# A nanobody against Brucella abortus YbeY

The surface this nanobody covers on the endoribonuclease YbeY from Brucella abortus spans a stretch of helix, several strands and nearby loops. It mixes aromatic and aliphatic side chains with acidic ones.

Target sequence: MSDNAIHIDIMIEAGNWPDEASLESLVSKSVAAAWNNLGLKSATSELSVVFTDDASIQLLNGEWRGKDKPTNVLSFPAFPVKAGSQPGPMLGDIVIARETVEREAKEEGKPIENHLSHLVVHGFLHLLGYDHETDEEAEVMEAREREILHALAIPDPYAVSDEDINND

Starting nanobody (VHH): EVQVVESGGGLVQPGGSLRLSCAASGFTLGSIVVYLGWYRQAPGNQHERVAIIYKSGMTTYPDSVKGRFTISRDNAKNTGYLQMNSLKSEDTAVYYCATGLRRSDGTHDYYWGQGTQVTVSS

The predicted pose of the binder on its target:
């Protein structure tokens, strides 16, 4: 009948991004794939994905992680969540920087849409409490990302050497 | 101890305006209030995000309030404000202020206030 309801707000705050409808489609497909992979059953959840530029995300990265440099993606949970738990109604924000995403996609020889989908999935897992501070945590999170991306017909991002997302 | 206190709620007619305040205090030295947000809950509903503002000044809003509500903050006082214009009956709810902060050791904490009632009725 119906899928679990997840409400996604798309916000383009800065940077040369494609139109909002294209971003909404990519984000919705990526989040739905992650939602299904994780077996989430919440009746309603909400998140925002903010598309911005390197300059803006650098300020946020300095404030949130103490690192005065741009990054590709940041996640701001609304509440602390333990990995494996069902989400509450408010997940938080995912913030993605245009220039860093473009540069990484070019350097790794992958379509920017595939890289962006991976970053959305990565940021979503962080909102749900997944992390990669230890080798064990990284293996779990990367395995989930591979499964989710496979469902999106996106090649394994970890098969081409050390092209991991560098953030949190 | 950290406290988050909302104020400024009340009764207002449709089309009217209210300004809510959120005062955050009691932080340890070296803690940074990274973002401050407003959430609301009407009877029988889940919490809904109303607005978030980051220390950098970046803001996010859901479509239901975009263009009508404006969030701002005074970083020196760790105080946030929500200006609510063109109020509608569906804006009736308890409004909560919440904050996300980074402590000096790099860990993160989250705090919610007790809420302030906003009622929009003729």
């Amino acid at each position: 009948m119906s899928d679990n309801a997840i409400h996604i707000d798309i916000m383009i705050e800065a940077g040369n991004w494609p139109d909002e409808a294209s971003l909404e489609s990519l984000v919705s497909k990526s989040v739905a794939a992650a939602w299904n992979n994780l077996g989430l059953k919440s009746a309603t959840s909400e998140l925002s994905v903010v598309f911005t530029d390197d300059a803006s995300i650098q300020l946020l990265n300095g404030e949130w992680r103490g690192k005065d440099k741009p990054t590709n993606v940041l996640s701001f949970p609304a509440f602390p969540v333990k990995a494996g738990s069902q989400p509450g109604p408010m997940l938080g924000d995912i913030v993605i920087a245009r220039e860093t995403v473009e540069r990484e996609a070019k350097e790794e020889g992958k379509p920017i849409e595939n890289h962006l989908s991976h970053l959305v999935v990565h940021g979503f897992l962080h909102l749900l409490g997944y992390d990669h501070e230890t080798d064990e945590e990284a293996e779990v999170m990367e395995a989930r990302e591979r499964e989710i991306l496979h469902a999106l017909a996106i090649p394994d991002p970890y098969a081409v050497s050390d092209e991991d997302i560098n953030n949190d | 101890e950290v406290q988050v206190v909302e104020s400024g709620g009340g009764l207002v007619q449709p089309g009217g305006s209210l300004r809510l305040s959120c005062a955050a205090s009691g932080f340890t030295l070296g803690s940074i209030v990274v973002y401050l947000g407003w959430y609301r809950q009407a009877p029988g509903n889940q919490h809904e995000r109303v607005a978030i503002i980051y220390k950098s000044g970046m803001t996010t809003y859901p479509d239901s309030v975009k263009g009508r509500f404006t969030i701002s903050r005074d970083n020196a006082k760790n105080t946030g404000y929500l200006q609510m214009n063109s109020l509608k009956s569906e804006d009736t709810a308890v409004y909560y202020c919440a904050t996300g902060l980074r402590r000096s050791d790099g860990t993160h904490d989250y705090y919610w206030g007790q809420g302030t009632q906003v009622t929009v009725s003729s």

Numbering runs sequentially along each chain, without an antibody numbering scheme. On the target, L59, L60, E63 and W64 are helical; D9, M11, V50, F76, P77 and D93 lie in strands; and E13, A78, F79, P80, P89 and M90 lie in loops.

All structures and outcomes here are computed, with each verdict coming from a model's assessment of the interface and none from an assay. Each candidate is compared with the parent, the best design so far.

## The CDR2 and CDR3 loops

Problem 1. The starting design has no reliable pose, so its contacts are unknown. What does Y54→V do in the binder's CDR2?

Solution. Predicted affinity stays about level, and the parent is kept. The pose remains uncertain, so this says little about the aromatic ring's value.

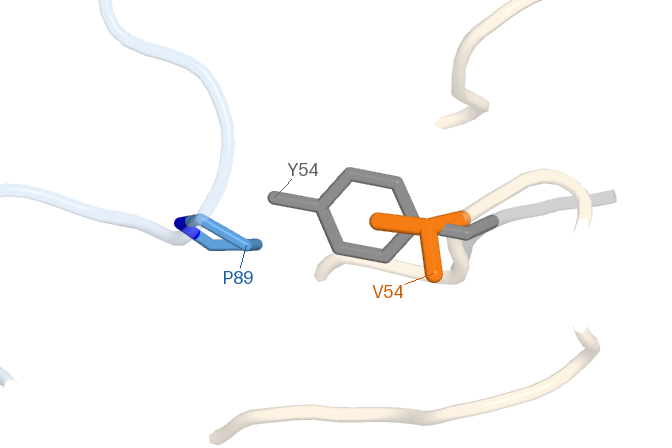
Y54→V near target P89, with the old binder laid onto the new pose, the old side chain gray, the new one orange and the target blue. Each close-up shows one of several predicted models, with close polar atoms joined by dashes; the description keeps to bonds found in a majority of the models.

Problem 2. S56→T adds a methyl group to a small CDR2 side chain. How does the candidate compare?

Solution. It scores below the parent and is set aside. There are no dependable contacts to explain why.

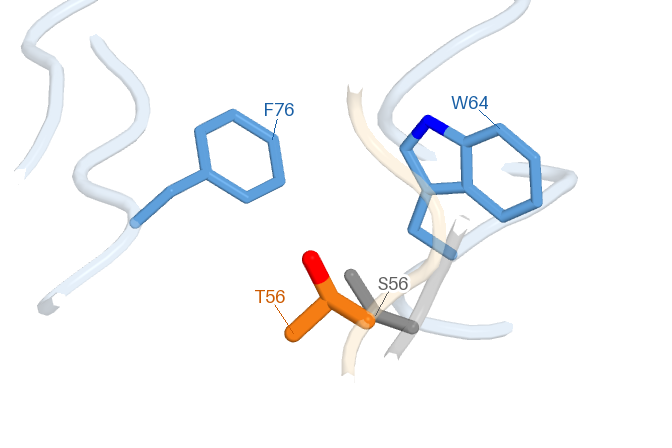
S56→T with target W64 and F76, the old binder overlaid on the new pose.

Problem 3. S56→F/L101→V puts a ring in CDR2 and shortens a CDR3 side chain. What follows?

Solution. Computed binding probably goes down, and the parent stays. With the pose unresolved, neither edit can be singled out.

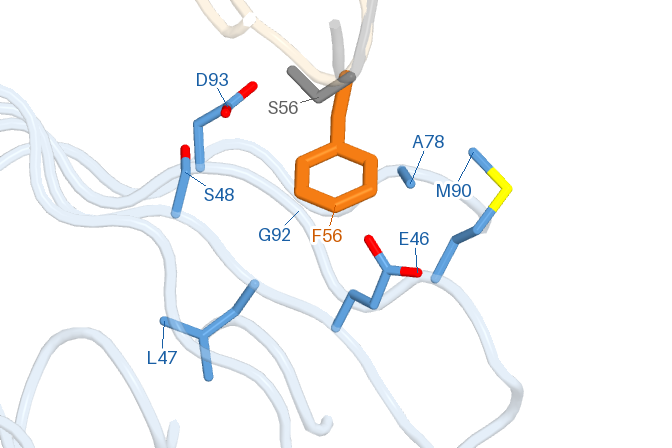
S56→F with target E46, L47, S48, A78, M90, G92 and D93, the old binder overlaid on the new pose.

Problem 4. K55→N/R102→S removes a positive charge from each of CDR2 and CDR3. Does the prediction move?

Solution. The candidate scores about the same as the parent and is not kept. Neither is placed reliably enough to reveal what these charges do.

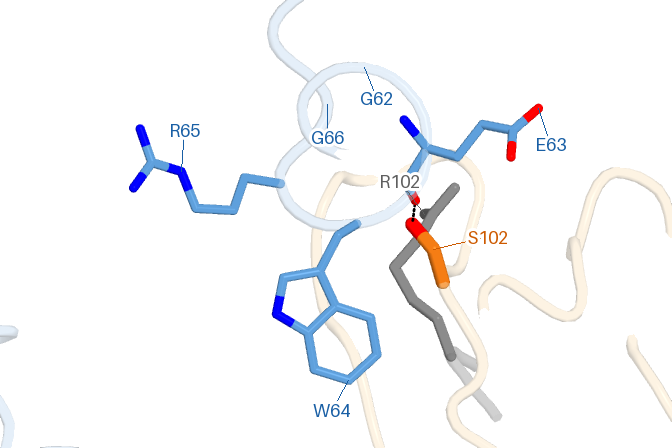
R102→S beside target G62, E63, W64, R65 and G66.

Problem 5. What happens when H108→P puts a backbone-restricting proline in CDR3?

Solution. Computed binding is essentially unchanged, and histidine stays. The model still settles on no trustworthy arrangement.

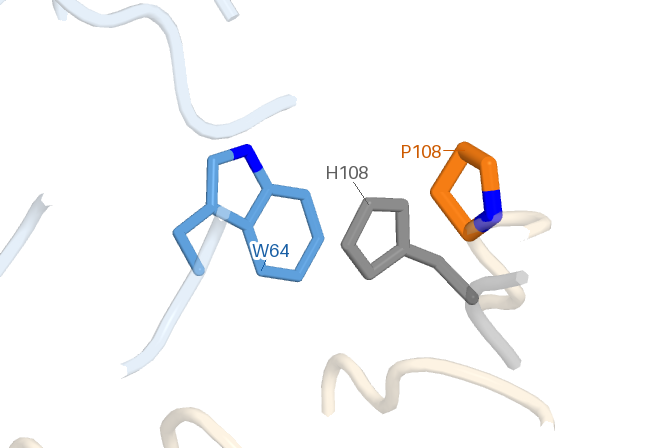
H108→P beside target W64.

Problem 6. Y110→I trades a CDR3 aromatic for a branched aliphatic side chain. How does it fare?

Solution. Predicted affinity falls, so tyrosine remains. Its ring or hydroxyl may be useful, but no firm pose supports either explanation.

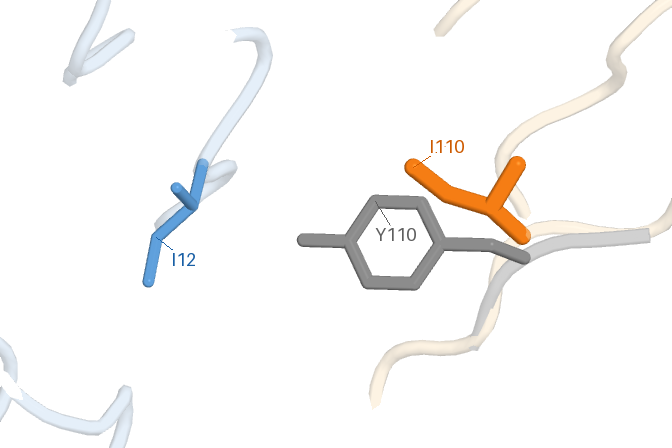
Y110→I near target I12, the old binder overlaid on the new pose.

Problem 7. S56→T/L101→V pairs a CDR2 edit with a CDR3 edit, in a parent whose contacts are still unknown. What is the result?

Solution. Predicted affinity rises sharply, and this candidate becomes the parent. It has a well-defined pose, in which binder T56 rests against target L59 and L60 while binder V101 only grazes target W64.

Threonine's methyl group plausibly suits the two leucines, yet S56→T alone scored below the start. Valine at 101 therefore helps when threonine is at 56, though it brought no gain alongside phenylalanine. The positions may cooperate, but without L101→V alone, threonine's share is unknown.

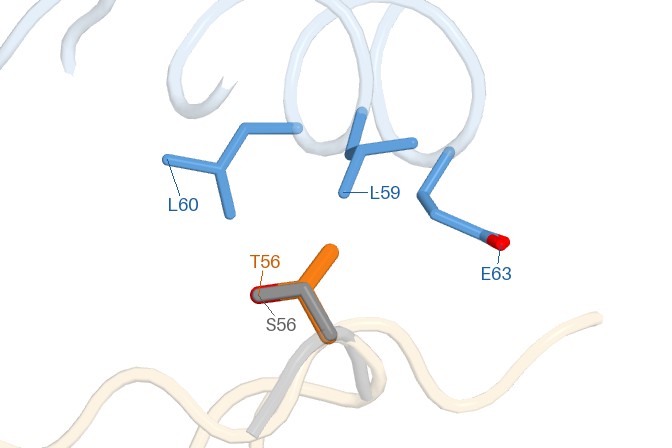
S56→T beside target L59, L60 and E63.

## CDR2 over the target's strands

Problem 8. Binder T60, in CDR2, hydrogen-bonds to target D93. What does T60→L do?

Solution. The candidate is predicted to bind more tightly and becomes the parent. The new leucine lies against target M11 and V50. Elsewhere, binder R49 loses salt bridges to target D9 and E46, and binder D63 moves away from the like charge of target D9.

Covering hydrophobic strand residues likely outweighs the lost polar bonds, for which water competes. Reduced repulsion may also contribute.

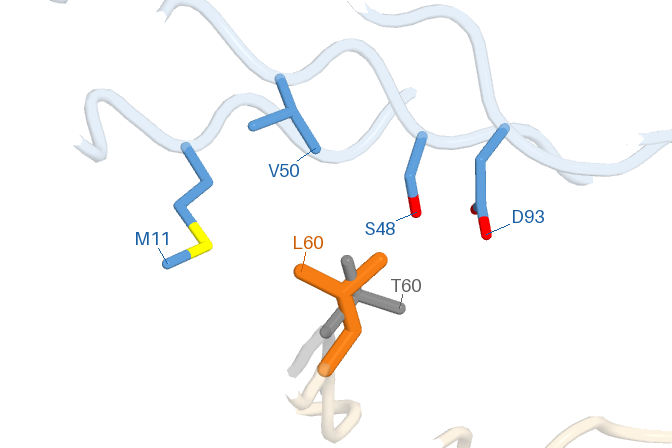
T60→L beside target M11, S48, V50 and D93.

## The loops around target L60, W64 and F76

Problem 9. Binder Y35, in CDR1, contacts target W64 and F76 and hydrogen-bonds to the backbone of target P77. How does Y35→I compare?

Solution. Computed binding goes down, and the edit is dropped. Isoleucine still reaches both aromatics but cannot make the hydrogen bond. Among other shifts, binder Y110 takes up a bond to that backbone, and binder H47 replaces R49 against target M90. These apparently fail to compensate, suggesting that position 35 benefits from a ring bearing a hydroxyl.

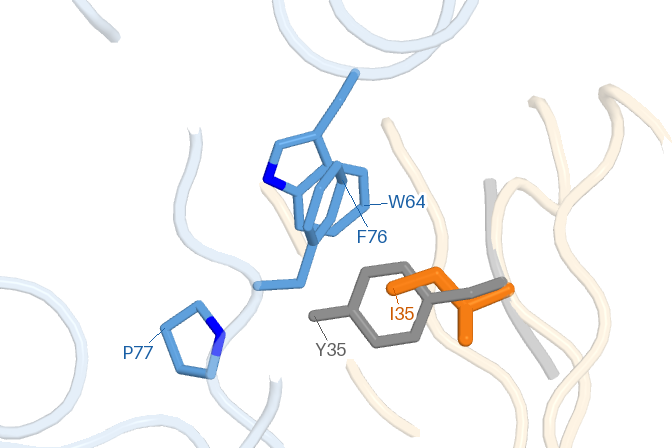
Y35→I beside target W64, F76 and P77.

Problem 10. In CDR2, binder M58 lies against target E13 and L60; in CDR3, V101 brushes target W64. What comes of M58→I/V101→I?

Solution. This candidate scores far below the parent and is discarded. Its pose is no longer reliable. Branched isoleucine may fit poorly where flexible methionine lay, or position 101 may lack room for another carbon, but the pair cannot separate these possibilities.

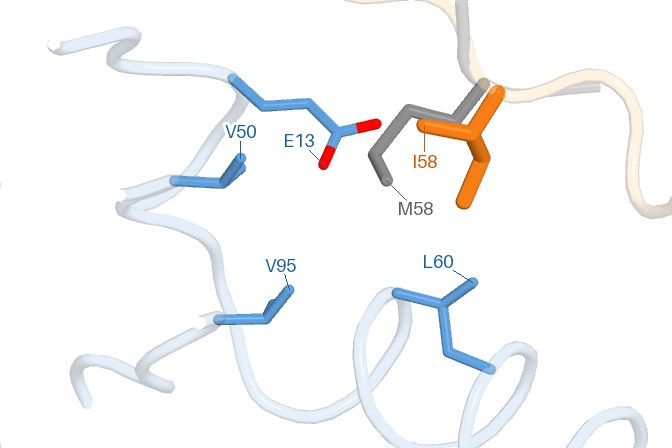
M58→I with target E13, V50, L60 and V95.

Problem 11. Binder Y35 touches target W64, F76 and P77, while H108 in CDR3 leans on target W64 and hydrogen-bonds to its backbone. What does Y35→I/H108→V do?

Solution. Predicted affinity falls steeply, and the parent stands. The binder can no longer be placed with confidence. Y35→I alone cost less, so losing histidine's hold on target W64 probably adds to the damage. The neutral H108→P result came from a design that had no settled pose to lose.

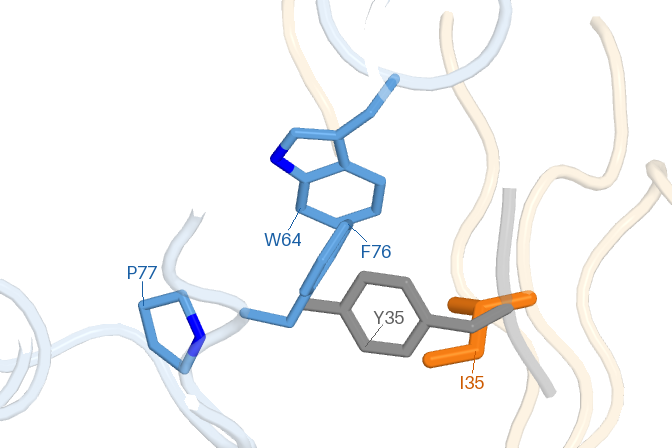
Y35→I, one edit of the pair, with target W64, F76 and P77.

Problem 12. M58→K puts a positive charge on the CDR2 residue touching target E13 and L60. How does the candidate score?

Solution. It is predicted to bind much more weakly, so methionine stays. No dependable pose remains. Although lysine could in principle pair with the glutamate, its charge is probably costly to bury beside the target's leucine.

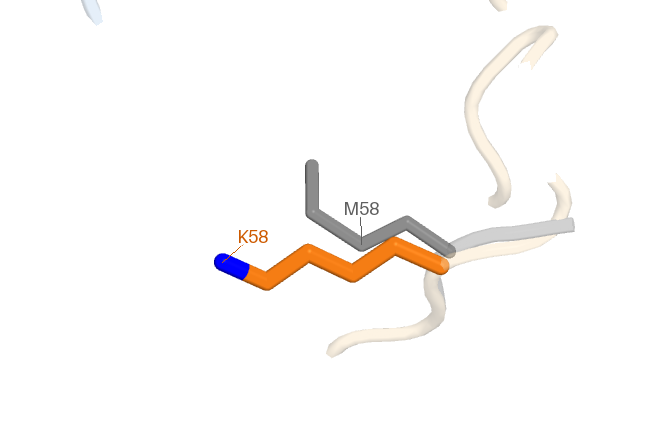
M58→K, the old binder overlaid on the new pose, with no target residue near enough to draw.

## CDR3 at target W64

Problem 13. Binder G100, in CDR3, makes only glancing contact with target W64. What does G100→T change?

Solution. Computed binding goes up slightly, making this the parent. Threonine sits against target W64, and the fuller contact may explain the small gain.

Other contacts shift too. Binder Y39 meets target F79 and binder M58 meets target V50, while binder D63 again approaches target D9. Binder Q46, R49 and Y110 lose contacts with target T44, S48 and W64, respectively.

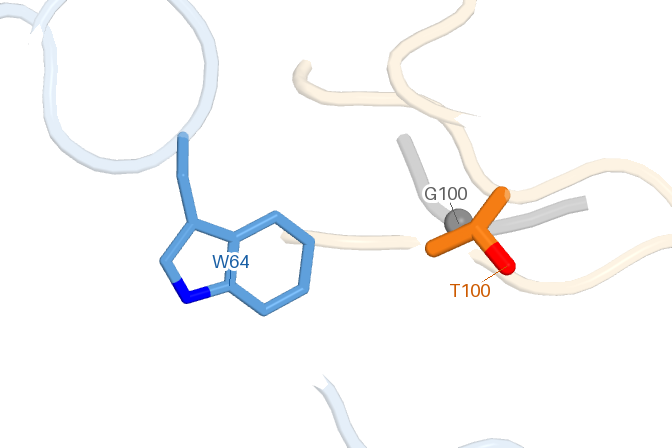
G100→T beside target W64.

Problem 14. Binder T100 now rests on target W64. What happens with the larger, aromatic side chain of T100→W?

Solution. The candidate scores far below the parent, which is retained. Tryptophan touches target W64 and A78, but CDR1 rearranges. Binder V33 gains contacts with target E63 and W64, and binder V34 trades target E63 for F76. Binder Y35 loses target W64, and framework Y39 loses target M90. The bulky ring likely displaces its neighbours from a space that threonine fills comfortably.

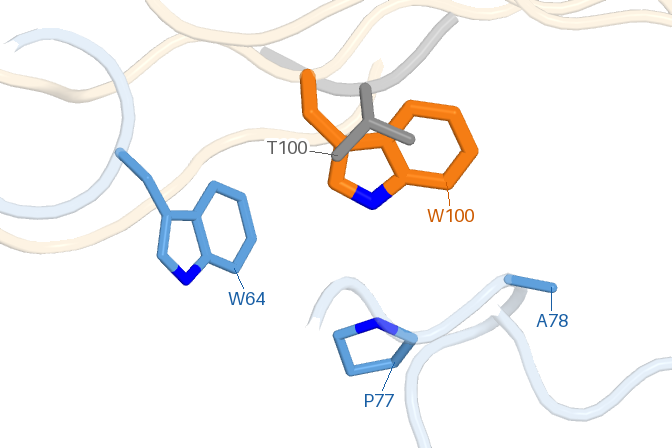
T100→W beside target W64, P77 and A78.

## The whole interface

The best of the series is candidate 13, which carries S56→T/T60→L/G100→T/L101→V. It scores far above the start and has a confidently modelled interface.

Final sequence: EVQVVESGGGLVQPGGSLRLSCAASGFTLGSIVVYLGWYRQAPGNQHERVAIIYKTGMTLYPDSVKGRFTISRDNAKNTGYLQMNSLKSEDTAVYYCATTVRRSDGTHDYYWGQGTQVTVSS

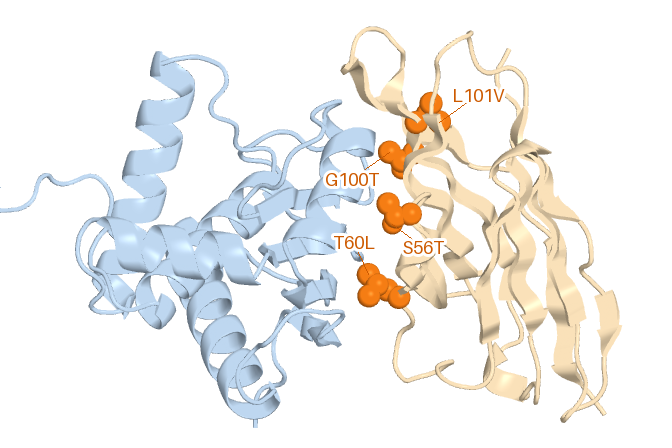
The final complex, with the target pale blue, the binder pale orange and side chains that differ from the start as orange spheres.

At the target's helix, the predictions favor surrounding W64 with binder V34, Y35, T100, R102 and H108, the last two also hydrogen-bonding to the target backbone. They prefer tyrosine at 35, which combines aromatic packing with a bond to target P77, and compact side chains at 56, 100 and 101: threonine, threonine and valine.

Over the strands, they favor hydrophobic reach, with binder M58 contacting target E13, V50 and L60, and binder L60 covering target M11 and V50. Polar partners meet the target's acids: binder K55 pairs with E63, while binder R49 and Y54 engage D93. Binder aromatics Y39, Y110 and W112 gather on target F79. These polar and aromatic contacts appear in the final model, but no edit tests them in a parent with a settled pose.

The predictions argue against lysine at binder position 58, tryptophan at 100, isoleucine at both 58 and 101, and isoleucine in place of Y110 or Y35, especially when Y35 and H108 are lost together.